Changing a nanobody against Chryseolinea YciE

The target is the ferritin-like metal-binding protein YciE from Chryseolinea.

Target sequence: MKYNINSLEEALVVELGTLYQAEAKLKEGLSKMTAIIHSARLRDILKRYLESCDPKRTKIDRVFSYLNREPRSCHTHVVDELINELYNRVQYAHDPAVLDHVFVGELLRISQYKASAYEASLNYVETLGLETPAALLETIVHWEKNNERELLELFFHEWTEERVLL

Starting nanobody, numbered sequentially along its chain: QVQLVESGGGSAQPGGSLRLSCAVSGSIDSILRVGWFRQAPGKQRELVARILVPVDNANYADSVKGRFTISRDNGWNTVYLQSNSLKPEDSAVYYCNVETRNRAANKIDSYWGQGTQVTVSS

The predicted pose of the binder on its target:
Amino acid sequence: MKYNINSLEEALVVELGTLYQAEAKLKEGLSKMTAIIHSARLRDILKRYLESCDPKRTKIDRVFSYLNREPRSCHTHVVDELINELYNRVQYAHDPAVLDHVFVGELLRISQYKASAYEASLNYVETLGLETPAALLETIVHWEKNNERELLELFFHEWTEERVLL
Amino acid sequence: QVQLVESGGGSAQPGGSLRLSCAVSGSIDSILRVGWFRQAPGKQRELVARILVPVDNANYADSVKGRFTISRDNGWNTVYLQSNSLKPEDSAVYYCNVETRNRAANKIDSYWGQGTQVTVSS
């Protein structure tokens, strides 16, 4: 089964259940990848991003408590494939700067996927009139947007200038 | 500080198998990627199979998927390439490659073996 999504509450439960598992898989799948990154700034960004995974899961647990529901174990096909694609592209990157750029590109896709999913969840809780869940999810959305901004600043501003000087 | 010795090359008939080995010695505490490349005469060296060591994830060139398997021992002292269903186009010199993090210089060092010849008769 699968879900019979005939209400915004069911849509919310499905989305947050998926994100709950996705945060754990992301932390596990990328935690050791700091060893392969050349840029110290990118390593710092990644470490902080992965450290935020458990707090996000805690906030999701609190939303489930407000709903009087339990997080379901959900399949995370999208995040699984994004992580696999990141691994695959890193395998073909031979130049250190290229490897870091490829890594950021894939991490941006992961961050943007999660941000979009959290924003949908936020819309659902706001439409349902659930103020405390909305505040919790708004915090998570803010965290995802900050990570995206840091990656874009590194990707399009800092590294573009370094490449010109090289 | 990393030394690589390949073995297991030789001649095979089409459809045959060979198992290549790469003995890895030296400092192994920062190994990032290990793998096999090959180079046929007049062609560029190409990736065959590689393991992303921190996450133990293997990737394969499309031309060898389903026929070749990269593996290793638990200590990363030996990396293997099991080459099955060999074809004449698999004929090449096969090189073992190891990449390590050089934290002092903030770069990745790359080490290569001398290569082992694989010849598949046409």

All structures, and the effects of every change, are inferred from computed predictions rather than measured.

The first candidate, containing R101L/N106A, is predicted to bind more tightly than the starting nanobody. In the binder's CDR3 loop, Arg101 hydrogen-bonds to the target backbone at Ala35, Ile36 and Ile37, but also puts a positive charge near the target's Arg43. Leu101 gives up those bonds and rests against target Ile36 and Pro96. Less repulsion and a better hydrophobic fit may explain the gain, though binder position 106, which only grazes the target either way, could contribute. This candidate becomes the parent, the best design so far, on which further changes are made and judged.

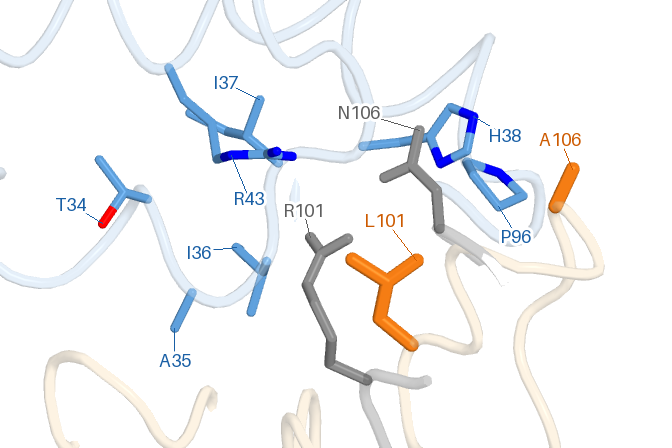
R101L/N106A near target Ile36, His38, Arg43 and Pro96, with old side chains gray, new ones orange and target residues blue. Throughout, dashed lines are the polar contacts of just the one model drawn; some don't hold up in repeat predictions, and the text doesn't count them.

In the modelled complex, I28L/N57F is an affinity-enhancing pair of changes. Binder residue 28, in CDR1, makes no lasting contact before or after. In CDR2, Phe57 keeps the backbone hydrogen bond that Asn57 makes to target Gln91, and extends its packing from target Tyr87 to Asn88. Next to it, binder Asn59 exchanges a hydrogen bond to target Tyr92 for bonds to Asn88 and Gln91. A ring covering more of this helix is the likelier source of the gain. Both changes pass into the new parent.

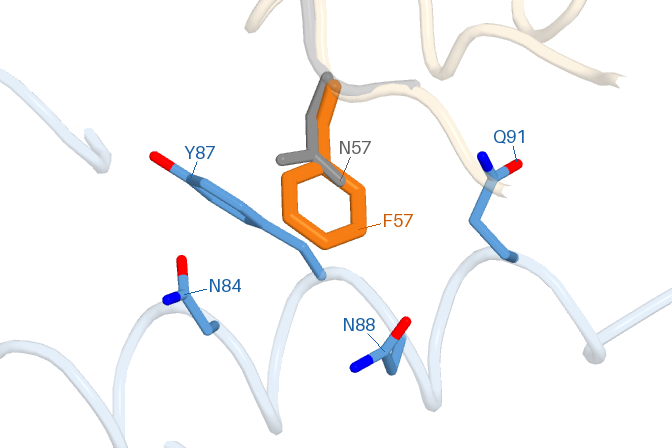
N57F beside target Asn84, Tyr87, Asn88 and Gln91.

In silico, L32V/L52N should lower affinity greatly, and the parent stays. Binder Leu32, in CDR1, lies against target Ile36 and Leu99, while binder Leu52, in CDR2, meets target Tyr87, Val90 and Gln91. The candidate cannot be placed reliably, so its contacts are unknown. Shortening one leucine and making the other polar plausibly weakens both patches.

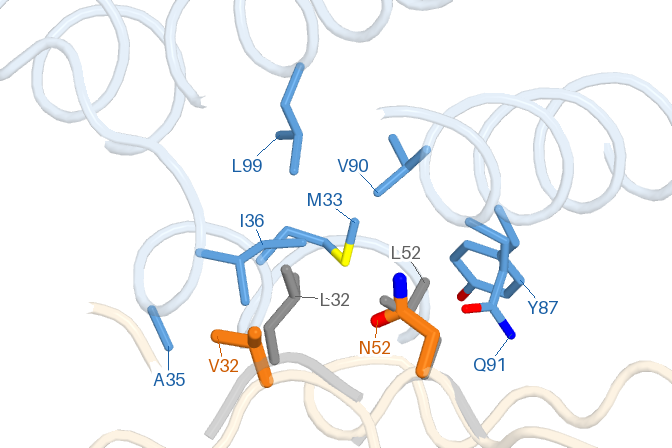
L32V/L52N laid onto the parent's pose, near target Ile36, Tyr87, Val90 and Leu99.

The predicted effect of R33L/F57V on binding is strongly negative. The parent's Arg33, in CDR1, hydrogen-bonds to the target backbone at Val90, Gln91 and Ala93, where a helix ends and carbonyl oxygens tend to be available. A leucine side chain cannot do this, and valine offers less surface than Phe57. The binder adopts a different pose, with its Leu33 on target Tyr87 and its Val57 on target Asp80. Neither change is kept.

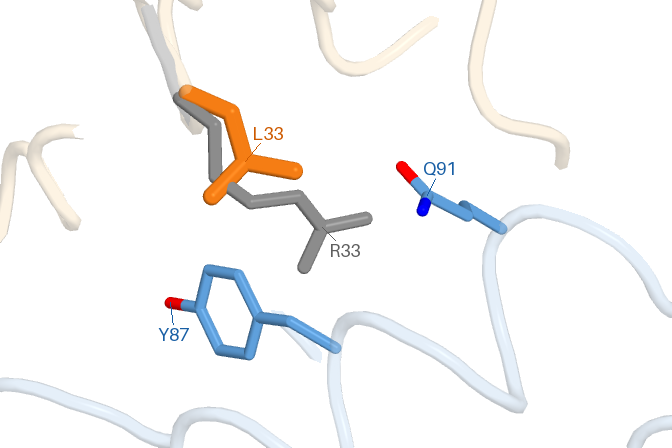
R33L near target Tyr87 and Gln91, with the parent laid onto the new pose.

R33F/R50N is expected to make the nanobody a far looser binder than the parent. Along with Arg33, it removes CDR2's Arg50, which lies against target Gln91 and bonds to its backbone. No dependable complex emerges, perhaps because the end of that helix loses both long hydrogen-bond donors at once.

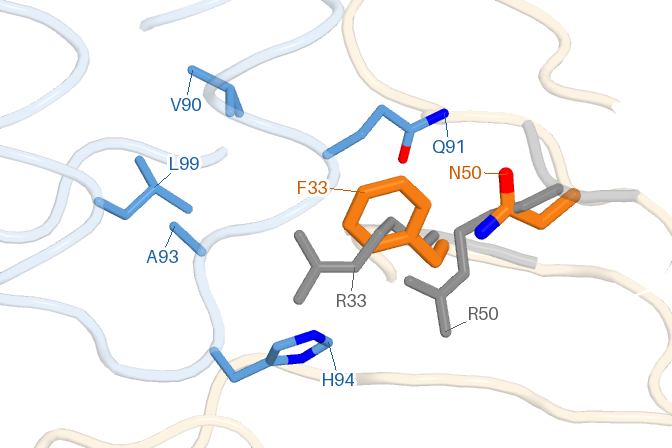
R33F/R50N laid onto the parent's pose, near target Val90, Gln91 and Ala93.

The sequence containing R50H/I51T/N59D is predicted to bind much more loosely. In the parent's CDR2, Arg50 and Asn59 both bond to target Gln91, which Ile51 only brushes. The candidate sits differently: its His50 skims target Asn84, its Thr51 has no stable partner, and its Asp59 lies near the like charge of target Glu81. Disrupting the bonds around Gln91 may be what displaces it.

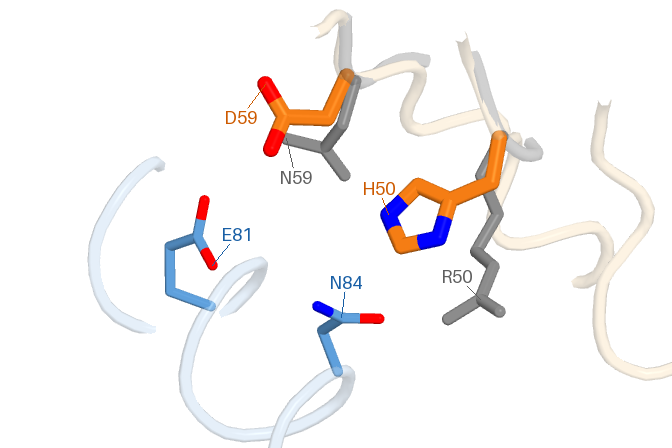
R50H/N59D near target Glu81 and Asn84, with the parent laid onto the new pose.

V55I/R103E/I108P is computed to be sharply affinity-reducing. The parent's Val55, in CDR2, touches target Met33 and Tyr87. In CDR3, Arg103 bonds to the target backbone at Thr34, Ala35 and Ile37, and Ile108 covers the target loop of His94, Asp95 and Pro96. Glutamate might look attractive with target Arg43 nearby, but its side chain cannot donate those bonds, and proline may distort CDR3. Without a trustworthy pose, these remain guesses.

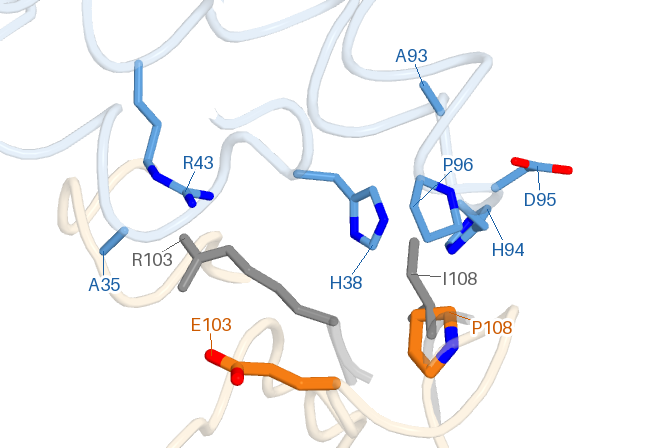
R103E/I108P with target Ala35, His38, Arg43, His94 and Pro96.

By prediction, F57W/R103S/A106I should lower affinity. Binder Trp57 still covers target Tyr87 and Asn88, but trades its backbone bond with Gln91 for a hydrogen bond to Asn84. Binder Ile106 gains packing against target His38, while binder Ser103 holds none of the arginine's contacts. That loss may outweigh the additions, and the parent is retained.

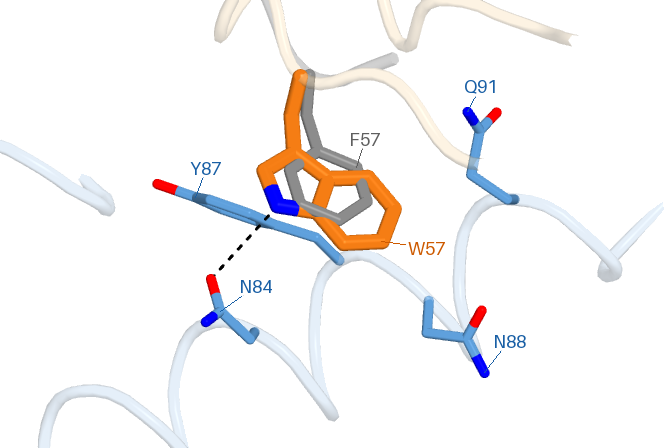
F57W beside target Asn84, Tyr87, Asn88 and Gln91.

The modelled effect of V55F/K107I on binding is strongly negative. Binder Phe55 keeps valine's contacts with target Met33 and Tyr87 and adds Gly29 and Lys32, while CDR3 residue 107 remains at the fringe of target Pro96. However, binder Pro54 loses its packing with target Lys32, and binder Arg103 with target His38. The ring may crowd the site, but the contacts do not account for so large a drop.

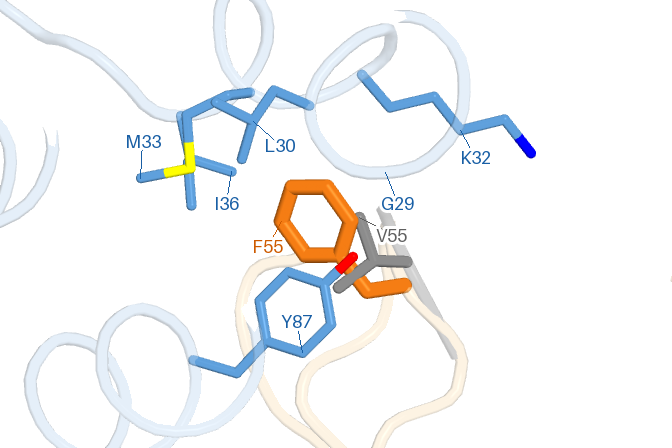
V55F among target Gly29, Lys32, Met33 and Tyr87.

R33Q/L52Q/R103D likely makes a much looser binder, according to the prediction. It removes the arginines that reach the target backbone around Gln91 and Ala35, and puts a polar amide where binder Leu52 meets target Tyr87 and Val90. The candidate has no reliable placement, and any of the three changes could be responsible.

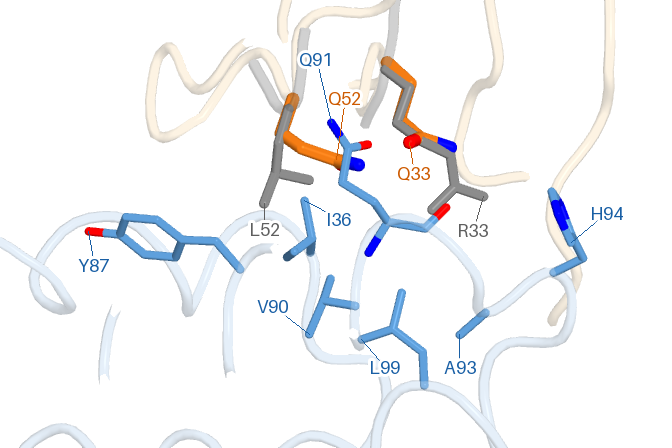
R33Q/L52Q laid onto the parent's pose, near target Tyr87, Val90, Gln91 and Ala93.

The sequence containing L32F/R33K/R103I is expected to bind more loosely. Binder Phe32 meets target Ile36 and Leu99, as leucine does. Binder Lys33 keeps the bonds to the target backbone at Gln91 and Ala93 but misses Val90. Binder Ile103 lies against target Ile36 and His38 and bonds to the latter through its own backbone, giving up arginine's bonds to Thr34, Ala35 and Ile37. Arginine's branched tip probably bridges backbone oxygens better than either replacement.

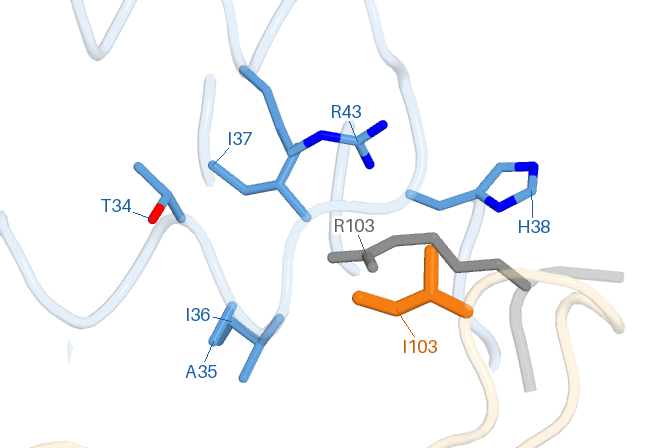
R103I beside target Thr34 through His38, and Arg43.

For the predicted complex, P54E/F57M/I108W is a strongly affinity-reducing set. The parent's Pro54, in CDR2, rests on target Lys32 and Ile36. Glutamate could in principle pair with that lysine, but it sacrifices proline's rigidity. Methionine removes the ring at binder position 57, and tryptophan may be too bulky for the target loop around Asp95. No convincing pose is available to distinguish these ideas.

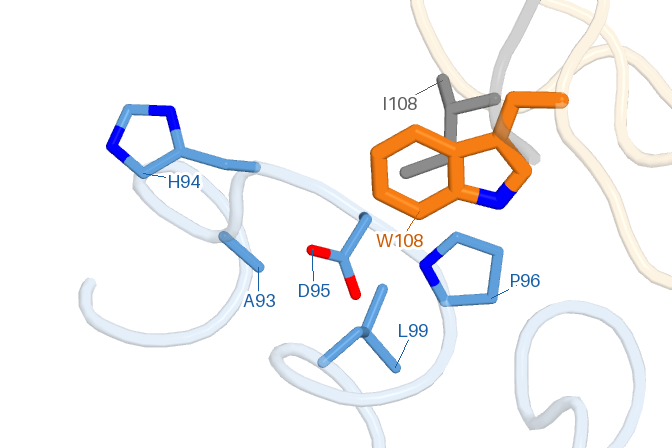
I108W beside target His94, Asp95 and Pro96.

In silico, I31L/V53A/A58I should raise affinity for the target. Binder residue 31, in CDR1, only grazes target Ile36 in either form, and residues 53 and 58, in CDR2, make no consistent contact. Elsewhere, binder Phe57 gains packing against target Gln91 as binder Arg50 and Asn59 lose theirs, and binder Leu101 reaches target Ile37. Direct contacts do not explain the gain, which may come from how the loops settle. All three changes enter the new parent.

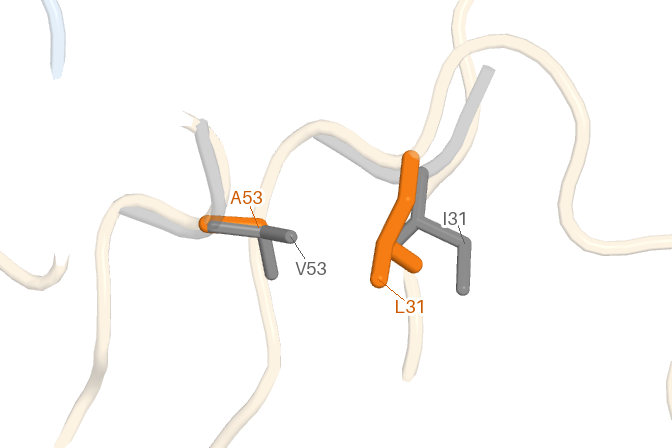
I31L/V53A, with no target residue close enough to be drawn.

The computed effect of L101A/A106N/K107R on binding is about neutral. The parent's Leu101 touches target Ile36, Ile37, His38 and Pro96, whereas Ala101 keeps only Ile36. Binder residue 106 stays peripheral, and binder Arg107 adds a bond from its backbone to target His38. That bond may offset the lost packing, or the earlier gain may owe more to removing Arg101 than to adding leucine. The parent is unchanged.

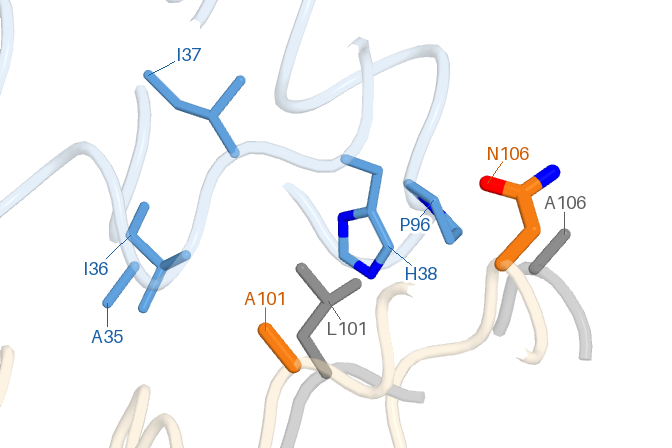
L101A/A106N near target Ile36, Ile37, His38 and Pro96.

I51V/I108A is predicted to make the nanobody a looser binder than the parent. Binder residue 51 remains marginal, but Ala108 hardly reaches the target loop from His94 to Pro96 that isoleucine covers. Binder Arg33 and Glu99 pick up contacts with target His94, while Arg33 loses its bond to target Gln91 and binder Leu32 leaves target Leu99. The smaller side chain at 108 seems the more probable cause.

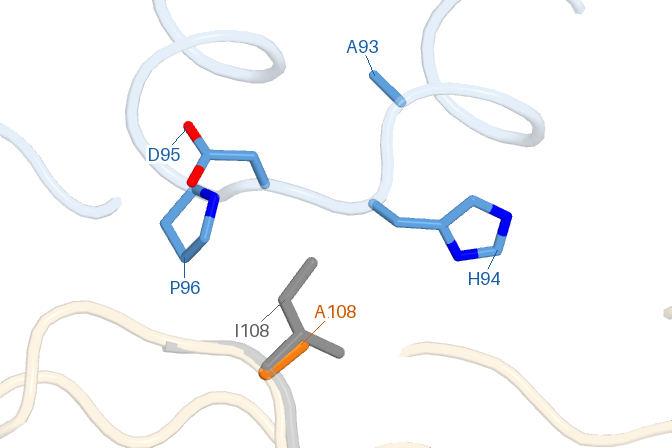
I108A beside target Ala93, His94, Asp95 and Pro96.

The sequence containing L52M/F57S is modelled as binding far more loosely. Binder Met52 retains leucine's partners, target Tyr87, Val90 and Gln91. Binder Ser57 touches only Tyr87, whereas phenylalanine spans target Asn84, Tyr87, Asn88 and Gln91, and the backbone bond to Gln91 also disappears. This points toward the missing ring, although a cost from methionine cannot be excluded.

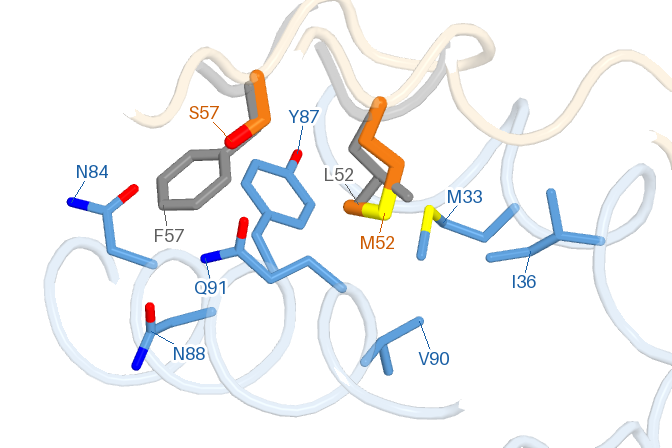
L52M/F57S with target Asn84, Tyr87, Asn88, Val90 and Gln91.

L52H/F57W is a strongly affinity-reducing combination in the prediction. Both binder positions share target Tyr87 and Gln91 in the parent, and the candidate yields no well-defined complex. Since an earlier candidate with Trp57 keeps its pose, suspicion falls on the polar histidine in a hydrophobic spot, or on crowding between the two new rings.

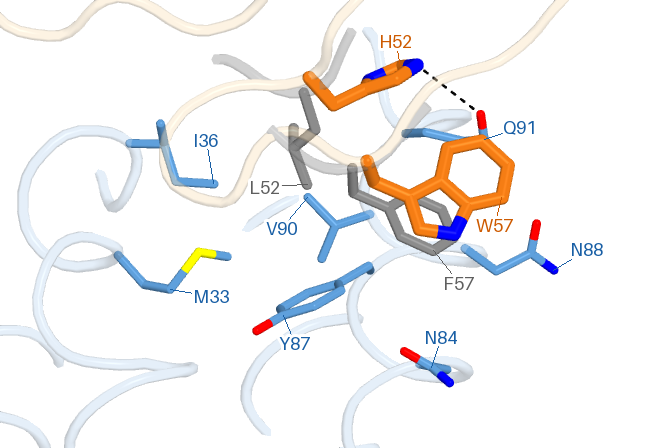
L52H/F57W with target Tyr87, Asn88, Val90 and Gln91.

By computation, S30W/R33S/I108H should lower affinity greatly. The parent's Ser30, in CDR1, only skims target Ala35, so tryptophan adds bulk at the rim. Serine at binder position 33 is probably too short to replace arginine's bonds to the target backbone, and histidine at 108 may fit poorly by target Pro96. The candidate's position is too uncertain to read contacts from, and the parent stays.

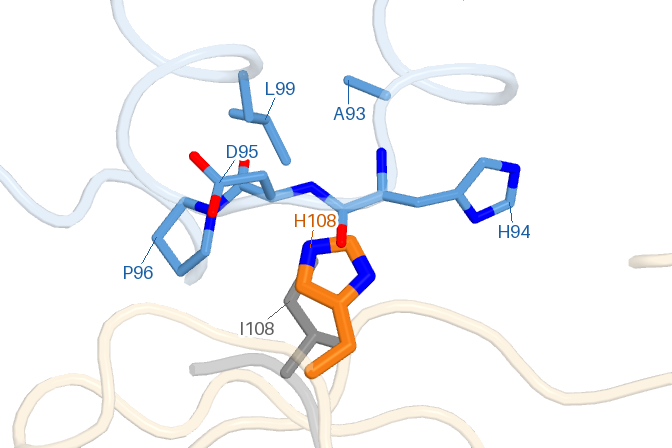
I108H laid onto the parent's pose, near target His94, Asp95 and Pro96.

The best design overall carries I28L/I31L/V53A/N57F/A58I/R101L/N106A. It is predicted to bind far better than the start, with a confidently modelled interface.

Final sequence: QVQLVESGGGSAQPGGSLRLSCAVSGSLDSLLRVGWFRQAPGKQRELVARILAPVDFINYADSVKGRFTISRDNGWNTVYLQSNSLKPEDSAVYYCNVETLNRAAAKIDSYWGQGTQVTVSS

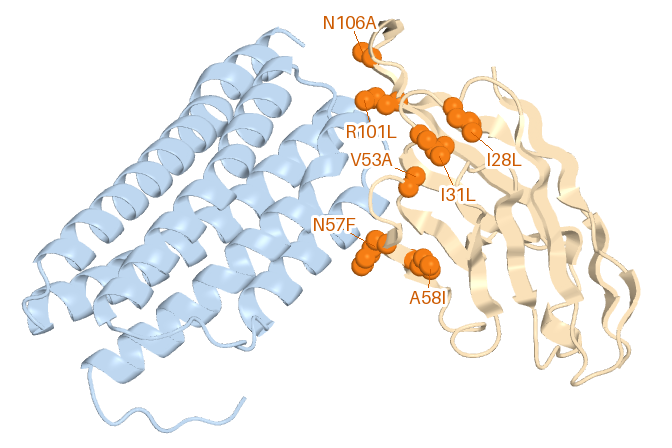
The whole final complex, with the target pale blue, the binder pale orange and side chains that differ from the start as orange spheres.

The predictions favor a binder that combines hydrogen bonds to the target backbone at two helix ends with hydrophobic packing around them. Every candidate carries several changes, so each positional preference is an inference. Arginine is favored at binder positions 33 and 50, facing the target backbone around Gln91, and at 103, facing target Thr34 to Ile37, despite the nearby target Arg43. Binder Asn59 adds neutral hydrogen bonds to target Asn88 and Gln91.

For packing, they favor phenylalanine at binder position 57, along the helix bearing target Tyr87, and medium-sized aliphatic side chains nearby: Leu32 against target Ile36 and Leu99, Leu52 against target Tyr87 and Val90, and Ile108 over target His94 to Pro96. The binder's compact Pro54 and Val55 suit the surface at target Lys32 and Met33. Binder position 101 appears to prefer a nonpolar residue, with some freedom in size, and changes beside the contact residues can help too.

The predictions argue against replacing the three arginines, even with lysine at 33, and against acidic residues at binder positions 59 and 103. They also disfavor polar residues at 52, a bulky ring at 55, a small side chain at 57, and shrinking or enlarging Ile108.